The target is cobaltochelatase subunit CobS.

Target sequence: MIKVAALTRKGFIAGDISSVMSPRTVIHWAENSQIFKDVGYSFRVTFLNKCDDVEKNTIAEYYQRCFGEDLPESLINIQI

Starting antibody Fv: VH: QVKLVQSGAEVKKPGASVKVSCKASGYTFTSYYFAWVRQAPGQGLEWIGEIDPVSGDTNYAQKFQGRATMTADTSTSTVYMELSSLRSEDTAVYYCARESDYSAALGVWGQGTTVTVSS VL: DIQMTQSPSSLSASVGDRVTITCQASQDISDYLNWYQQKPGKAPKLLIYYASRLQSGVPSRFSGSGSGTDYTFTISSLQPEDIATYYCQQDDSIPVTFGGGTKVEIK

The predicted pose of the binder on its target:
Amino acid sequence: MIKVAALTRKGFIAGDISSVMSPRTVIHWAENSQIFKDVGYSFRVTFLNKCDDVEKNTIAEYYQRCFGEDLPESLINIQI
Amino acid sequence: QVKLVQSGAEVKKPGASVKVSCKASGYTFTSYYFAWVRQAPGQGLEWIGEIDPVSGDTNYAQKFQGRATMTADTSTSTVYMELSSLRSEDTAVYYCARESDYSAALGVWGQGTTVTVSS
Amino acid sequence: DIQMTQSPSSLSASVGDRVTITCQASQDISDYLNWYQQKPGKAPKLLIYYASRLQSGVPSRFSGSGSGTDYTFTISSLQPEDIATYYCQQDDSIPVTFGGGTKVEIK
């Protein structure tokens, strides 16, 4: 989680993305991960869904780089 | 576009409870944290806590832990804050606010709800 | 909890003056520092986030700077409509905390 937040901060400072994860956002992600029992889904709903659509693939790559897994797509749609 | 509309003013006796509502509109439903912030007359801003209306996750400032309860109703896009065991010191304007798209900063604010606690 | 010390508590300046407000955190908040404007009887309005980023629609005479524990908010040329109370706020940690506010008046 902290490594993903550091990548978002670096990308935000460099102008590659327009949204940033704060340490408080990481705490939200961790709390939601305990509620949803899914770290990738919780990343999507806590942070990724708020991001600019054109930046979403870049931000999802930050997650994949740190976790070594593809970010689950459509989990929120599947449960509904 | 995004708009937060709060419930009307309340007058309460000490020891009672108050429940303030905050209805959100004008955006696609997503998991944004909502904060509750109050301001006593002539005083500064005080953070009460926050809620994610989708997960139900809450965080409260220590001062309000055990007295404040935040809930949400996703079917009506409404968040609530209930404060129990009211004291005269709880007299304030109560604001709801939502996170911005760019950061956790509070980018959208409701109009405020005046709560008066007097005997 | 992170304490936010804001100064001055009030100031009076002329139209066109440069106004500077400072905010000091009790620990490093890594630029997770926001500035809000509140006019009498109104809700606060976000002006600056992440220490120096201007919120959409905010005039360029408003700016923020600083790092670590020490942050500064500046109005480069004070206008009559800038009469308000200004608050700093950290969003690095839970609980979120605000500075005590700075009331800005025109003399």

Every structure and binding outcome here is computed rather than measured.

We begin with light-chain Y32Q, numbering sequentially along each chain. Tyr32, in CDR-L1, lies against target Met21, Ser22 and Pro23 and hydrogen-bonds to the Met21 backbone. The variant underperforms in silico, so the starting design remains the parent sequence. No reliable bound structure emerges, but glutamine probably cannot replace the broad face that a ring presents to this stretch of the target.

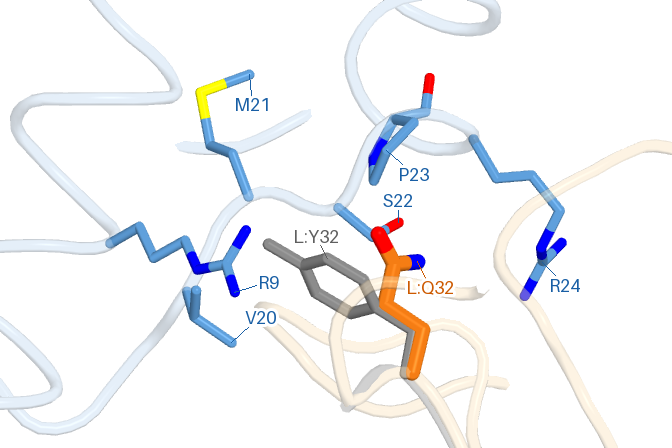
Light-chain Y32Q is overlaid on the parent pose near target Met21, Ser22 and Pro23, with the old side chain gray, the new one orange and target residues blue. Only one of the repeated predictions is pictured each time, with dashes for its possible hydrogen bonds; a bond that most other predictions lack is treated as absent in the text.

The next variant combines heavy-chain S55Q and Y102H with light-chain I94Y. Heavy-chain Ser55, in CDR-H2, hydrogen-bonds to target Asn32 and touches Ile35 and Phe36, while Tyr102, in CDR-H3, rests on target Ser18 and pairs backbones with Val20. Light-chain Ile94, in CDR-L3, contacts target Arg24 and Ile27. The result is a predicted loss, and the parent sequence stays. The complex cannot be modelled with confidence. Larger side chains at heavy-chain 55 or light-chain 94 may crowd the target's helices, though no single mutation can be blamed.

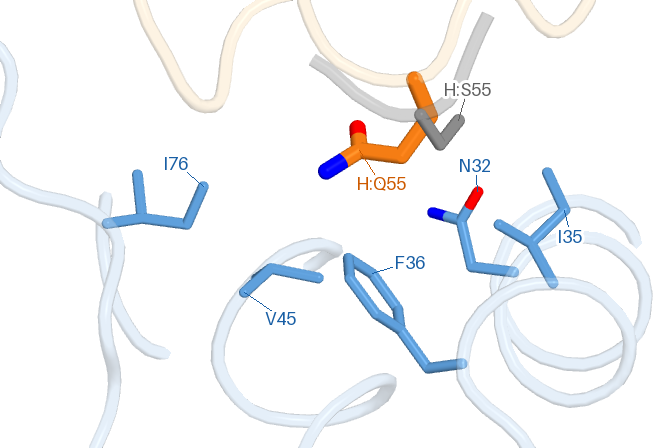
Heavy-chain S55Q is shown with target Asn32, Ile35 and Phe36.

Heavy-chain Y102E is then paired with light-chain Y50F. The first removes the ring beside target Ser18; the second removes the hydroxyl from a CDR-L2 tyrosine that hydrogen-bonds to target Arg9 and leans on Phe12. This variant outperforms the parent sequence in silico, and both mutations are carried forward. Heavy-chain Glu102 keeps the backbone pairing with target Val20, which needs no ring, and heavy-chain Ser100 gains a backbone hydrogen bond to target Lys50. Light-chain Phe50 nestles against target Arg9, Phe12 and Ile13. A nonpolar ring plausibly suits that largely hydrophobic patch, although either mutation could be responsible.

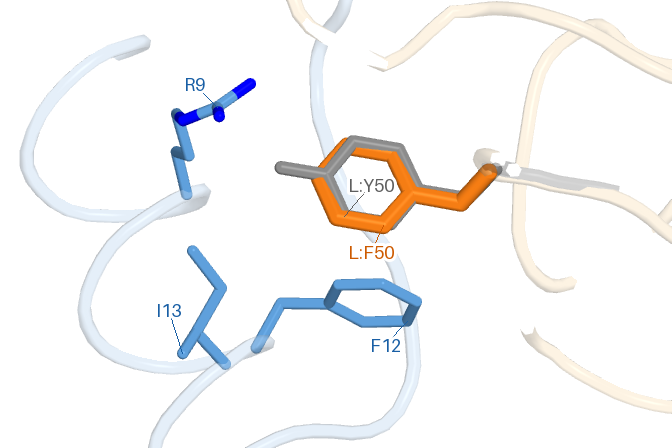
Light-chain Y50F is shown beside target Arg9, Phe12 and Ile13.

Light-chain D92Y changes a CDR-L3 aspartate that touches target Pro23 and shares a main-chain hydrogen bond with Arg24. It brings a predicted gain and joins the parent sequence. Tyr92 keeps those same interactions, and light-chain Phe50 now also reaches target Val20. The contacts explain little, but aromatic rings pack well against proline, and partly burying a tyrosine should cost less than burying a carboxylate.

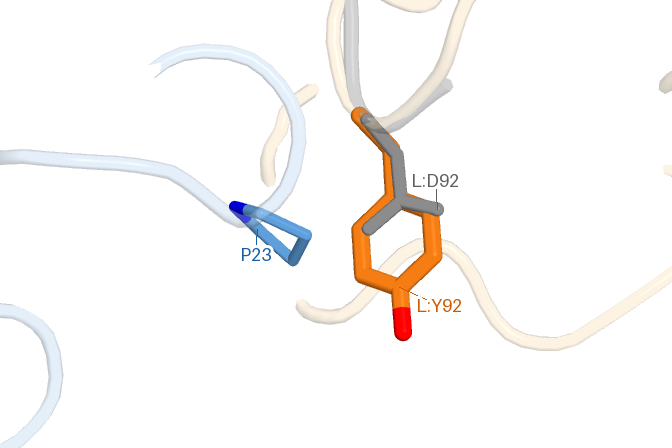
Light-chain D92Y is shown next to target Pro23.

Light-chain Y32K returns to the CDR-L1 tyrosine, which now spans target Val20 through Pro23 and still bonds to the Met21 backbone. The predicted loss is large, and the mutation is dropped. There is no dependable pose to inspect. Like glutamine, lysine trades a flat ring for a flexible chain, and it may also bring positive charge too close to target Arg9.

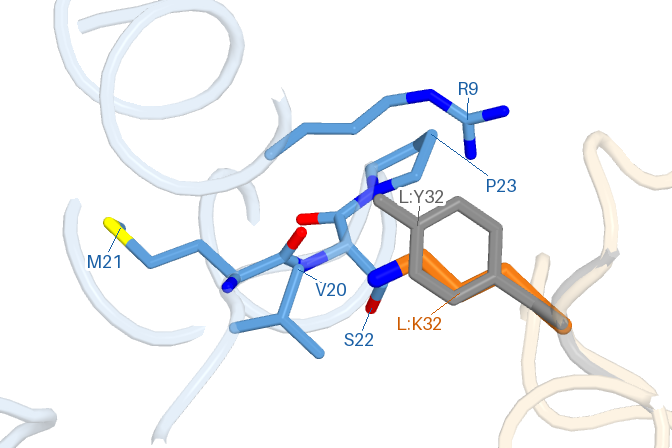
Light-chain Y32K is overlaid on the parent pose, with target Arg9 and Val20 through Pro23.

Another variant joins heavy-chain E50G to light-chain Y32F. Heavy-chain Glu50, in CDR-H2, forms a salt bridge with target Arg24 and both touches and hydrogen-bonds to His28; light-chain Tyr32 has its bond to the target Met21 backbone. The pair underperforms by a wide margin in silico and is set aside. Its binding mode is uncertain. Glycine cannot make the salt bridge and phenylalanine has no hydroxyl to donate a hydrogen bond, so either or both could matter.

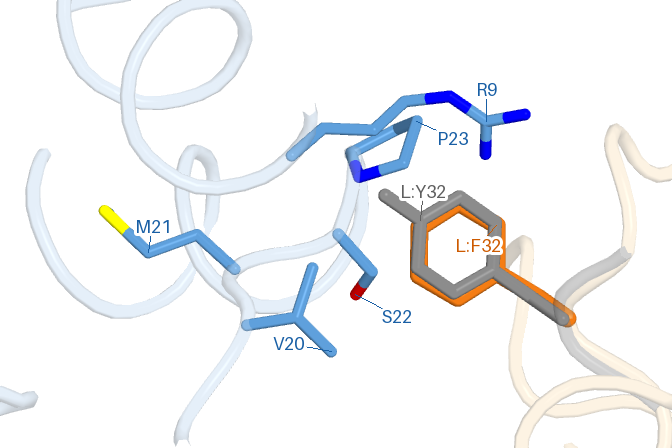
Light-chain Y32F is superimposed on the parent pose near target Val20, Met21, Ser22 and Pro23.

Heavy-chain N59D and D101Y come next. Asn59, in CDR-H2, hydrogen-bonds to target Glu31, and Asp101, in CDR-H3, makes a backbone hydrogen bond with target Ser19. A large predicted loss leaves the parent sequence in place. Without a trustworthy model we can only infer the cause: heavy-chain Asp59 would face a like charge in target Glu31, and the bulky tyrosine might disturb CDR-H3.

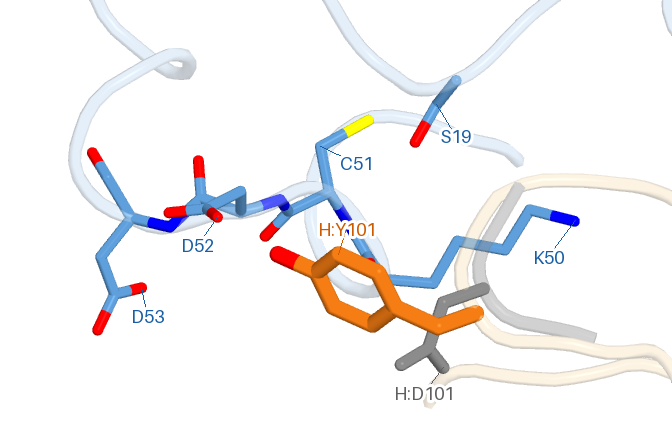
Heavy-chain D101Y is overlaid on the parent pose, with target Ser19 and Lys50 through Asp53.

Heavy-chain D52L replaces a CDR-H2 aspartate that hydrogen-bonds to target Asn32. The variant outperforms in silico and becomes the parent sequence. Leu52 only grazes target Asn32 and Val45. Heavy-chain Ser31 switches from packing against target Asn49 to hydrogen-bonding with it, while heavy-chain Val54 leaves target Phe36 and light-chain Asp91 loses a backbone hydrogen bond to target Arg24. These mixed changes do not clearly explain the gain, which may come from no longer burying a charge near target Val45.

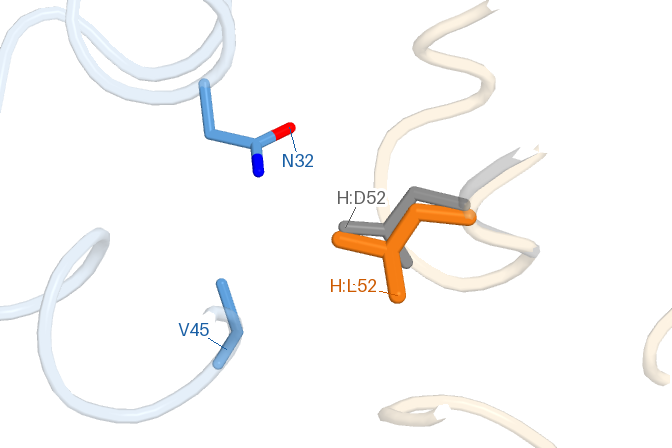
Heavy-chain D52L is shown with target Asn32 and Val45.

At the same position, heavy-chain L52Y puts a ring in place of the leucine that skims target Asn32 and Val45. This gives a predicted loss, so leucine stays. Tyr52 presses against target Val45 and hydrogen-bonds to its backbone, but the bond between heavy-chain Ser31 and target Asn49 disappears. The ring may be making its own contacts at the expense of the fit nearby.

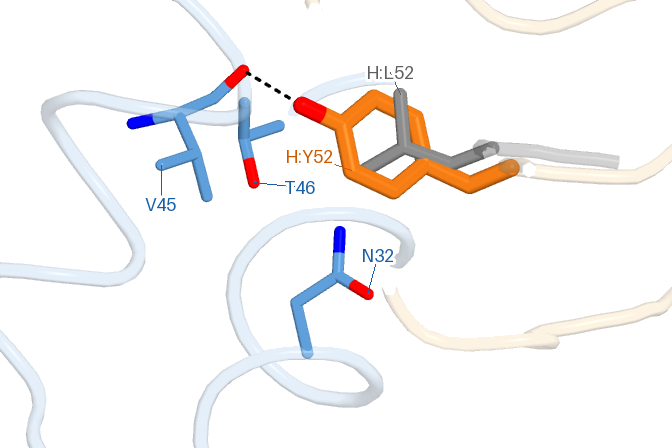
Heavy-chain L52Y is shown with target Asn32, Val45 and Thr46.

Heavy-chain D57N is tried together with light-chain I94L. Heavy-chain Asp57, in CDR-H2, touches target Ile35 and sits against the like-charged Glu31, while light-chain Ile94 contacts target Arg24 and Ile27. The prediction is essentially unchanged, and neither mutation is kept. Heavy-chain Asn57 turns the repulsion into a hydrogen bond with target Glu31 and retains Ile35, but light-chain Leu94 loses target Ile27. A benefit and a cost may be cancelling.

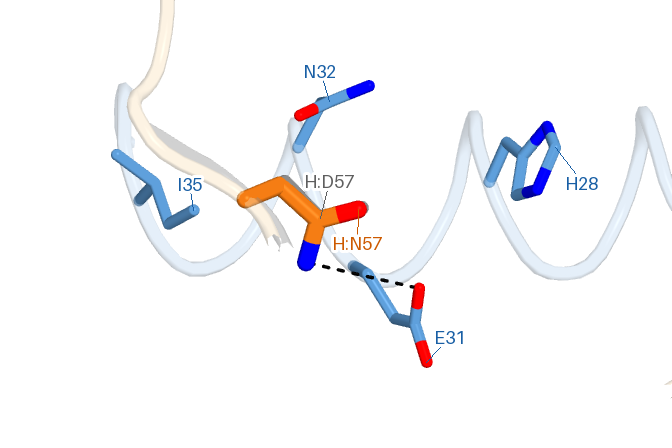
Heavy-chain D57N is shown with target His28, Glu31, Asn32 and Ile35.

The following variant carries heavy-chain S31T with light-chain S30R and Y49D. Heavy-chain Ser31, in CDR-H1, hydrogen-bonds to target Asn49. Light-chain Ser30, in CDR-L1, has a backbone hydrogen bond with target Arg9, and light-chain Tyr49, in the framework, lies against target Phe12. In silico the combination underperforms badly and is discarded. No convincing pose is found. Aspartate is a poor partner for target Phe12, and arginine could repel target Arg9, but the effects cannot be separated.

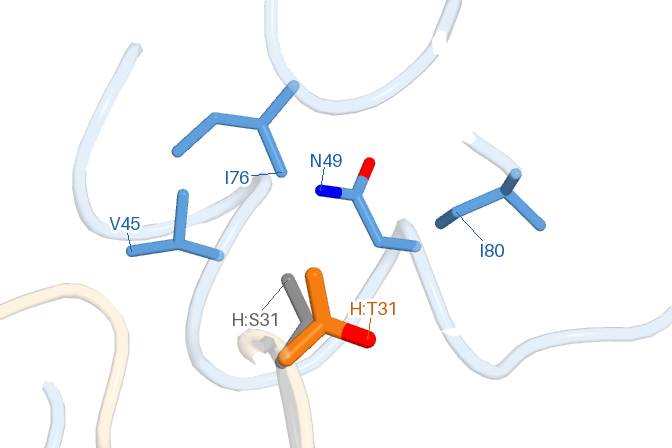
Heavy-chain S31T is overlaid on the parent pose, with target Val45, Asn49, Ile76 and Ile80.

Heavy-chain L52M again replaces the leucine at the edge of target Asn32 and Val45. It comes out about level in silico, and leucine is retained. Met52 makes fuller contact with target Val45 while heavy-chain Val54 loses its own, so one hydrophobic contact seems simply to replace another.

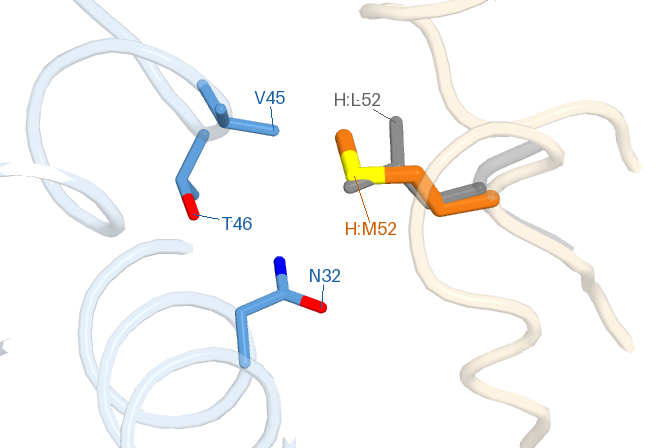
Heavy-chain L52M is shown beside target Asn32, Val45 and Thr46.

Heavy-chain S31N and D57N are next combined with light-chain P95T. Heavy-chain Ser31 bonds to target Asn49, heavy-chain Asp57 sits against target Glu31 and Ile35, and light-chain Pro95, in CDR-L3, has no consistent contact. The outcome is a predicted gain, and all three mutations enter the parent sequence.

Heavy-chain Asn31 both bonds to and packs against target Asn49. Heavy-chain Asn57 keeps target Ile35 and removes the repulsion with Glu31, this time without a hydrogen bond. Light-chain Thr95 only brushes target Arg24, but light-chain Ser93 and Ile94 gain backbone hydrogen bonds to that arginine as Ile94 and Val96 give up packing against it. Heavy-chain Glu50 also stops packing against target His28. Charge relief, a closer CDR-H1 fit and a resettled CDR-L3 are all plausible contributors, and none is tested alone.

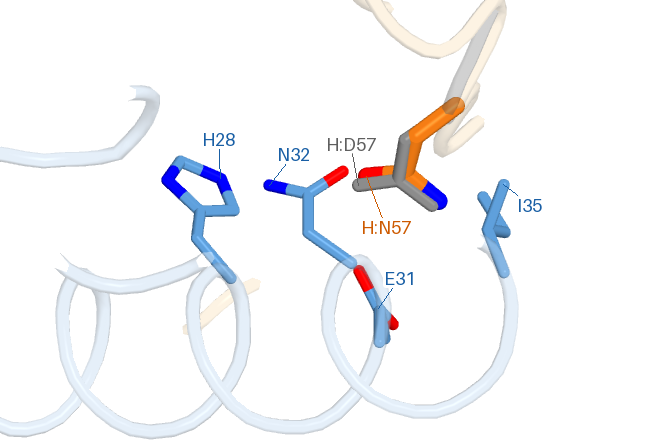
Heavy-chain D57N is shown near target His28, Glu31, Asn32 and Ile35.

Heavy-chain L52F and E102Q then accompany light-chain Y32L. Heavy-chain Leu52 lightly contacts target Asn32 and Val45, heavy-chain Glu102 pairs backbones with target Val20, and light-chain Tyr32 covers target Met21 through Pro23. The variant underperforms in silico and is not adopted. Heavy-chain Phe52 meets both its neighbours more fully, and Gln102 keeps the backbone pairing and adds target Ser18. Heavy-chain Val54 shifts from target Val45 to Phe36, and heavy-chain Asn31 loses its packing with target Asn49. Light-chain Leu32 reaches only target Ser22 and lacks the Met21 hydrogen bond. That is a likely cost, consistent with the other replacements of this tyrosine, though a ring at heavy-chain 52 may also contribute.

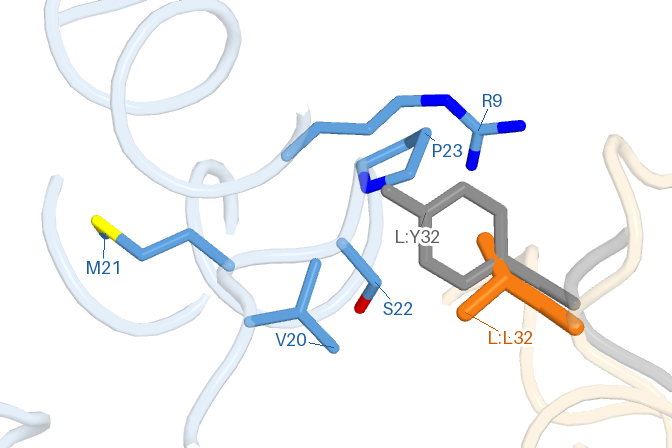
Light-chain Y32L is shown with target Met21, Ser22 and Pro23.

Heavy-chain Y33W and E50K are tested with light-chain S93R. Heavy-chain Tyr33, in CDR-H1, rests on target His28 and hydrogen-bonds to Asn32. Heavy-chain Glu50 engages target Arg24 and His28, and light-chain Ser93 has a backbone hydrogen bond to the same arginine. The predicted loss is large, so the parent sequence stands. Although the model settles on no clear complex, electrostatics offers a likely reason: the salt bridge is removed and two positive side chains arrive near target Arg24. The larger tryptophan could add crowding.

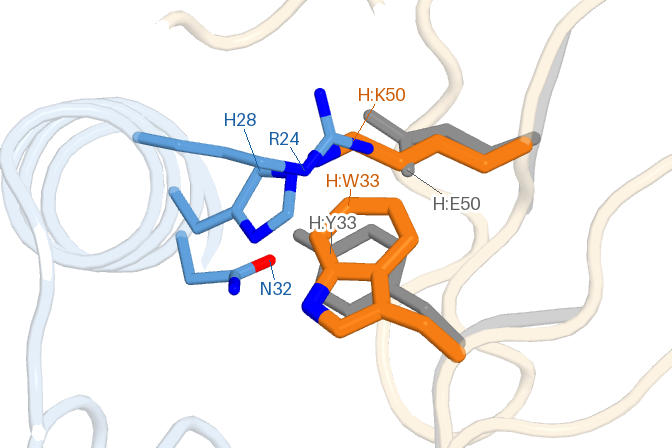
Heavy-chain Y33W and E50K are overlaid on the parent pose, with target Arg24, His28 and Asn32.

Heavy-chain S55Y is paired with light-chain V96T. Heavy-chain Ser55 hydrogen-bonds to target Asn32 and touches Ile35 and Phe36, while light-chain Val96, in CDR-L3, just reaches target Arg24. This variant underperforms heavily in silico and is dropped. Light-chain Thr96 keeps the same glancing contact, and heavy-chain Tyr55 retains the hydrophobic contacts but loses the hydrogen bond. Heavy-chain Asn31 and Asn59 also lose their bonds to target Asn49 and Glu31, respectively, and heavy-chain Val54 leaves target Val45. Bulk at position 55 may push the heavy-chain loops out of place, which would fit the S55Q variant too, although neither mutation is isolated.

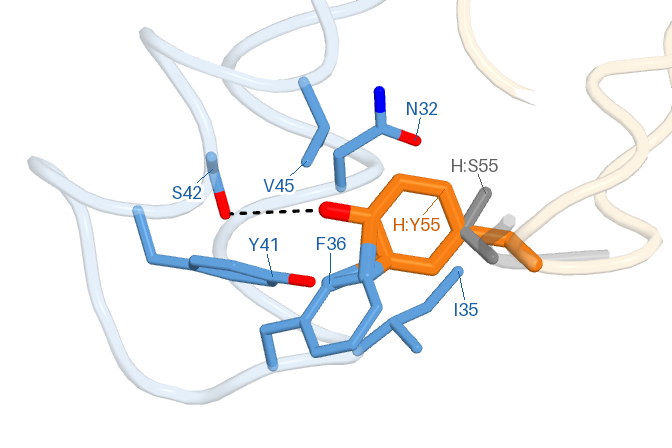
Heavy-chain S55Y is shown with target Asn32, Ile35, Phe36 and Val45.

The best design overall carries heavy-chain S31N, D52L, D57N and Y102E with light-chain Y50F, D92Y and P95T. It shows a large predicted gain over the start, and its interface is modelled with moderate confidence.

Final sequence: VH: QVKLVQSGAEVKKPGASVKVSCKASGYTFTNYYFAWVRQAPGQGLEWIGEILPVSGNTNYAQKFQGRATMTADTSTSTVYMELSSLRSEDTAVYYCARESDESAALGVWGQGTTVTVSS VL: DIQMTQSPSSLSASVGDRVTITCQASQDISDYLNWYQQKPGKAPKLLIYFASRLQSGVPSRFSGSGSGTDYTFTISSLQPEDIATYYCQQDYSITVTFGGGTKVEIK

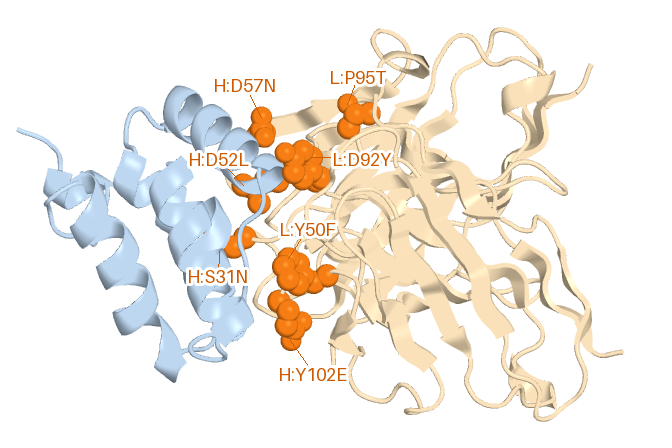
The final complex has the target in pale blue and the antibody in pale orange, with side chains that differ from the start as orange spheres.

Against CobS, the predictions favor an aromatic light-chain surface. Light-chain Tyr32 covers target Met21 through Pro23, and every variant replacing it underperforms. Light-chain Tyr92 sits on target Pro23, while light-chain Tyr49 and Phe50 meet the patch around target Phe12. They also favor keeping acidic partners for the target's basic residues, with heavy-chain Glu50 facing target Arg24, heavy-chain Glu99 facing target Lys50 and light-chain Asp31 facing target Arg9. Backbone hydrogen bonds tie CDR-H3 to target Ser19 and Val20, and CDR-L3 to target Arg24, and these persist through side-chain changes at heavy-chain 102 and light-chain 92.

In CDR-H2, beyond Glu50, the predictions favor neutral side chains of modest size: leucine or methionine at 52, serine at 55, and asparagine at 57 and 59 near target Glu31. Several of these preferences rest on combined mutations and remain tentative. They point toward avoiding rings at heavy-chain 52, bulk at heavy-chain 55, negative charge facing target Glu31 or Phe12, and added positive charge near target Arg9 or Arg24.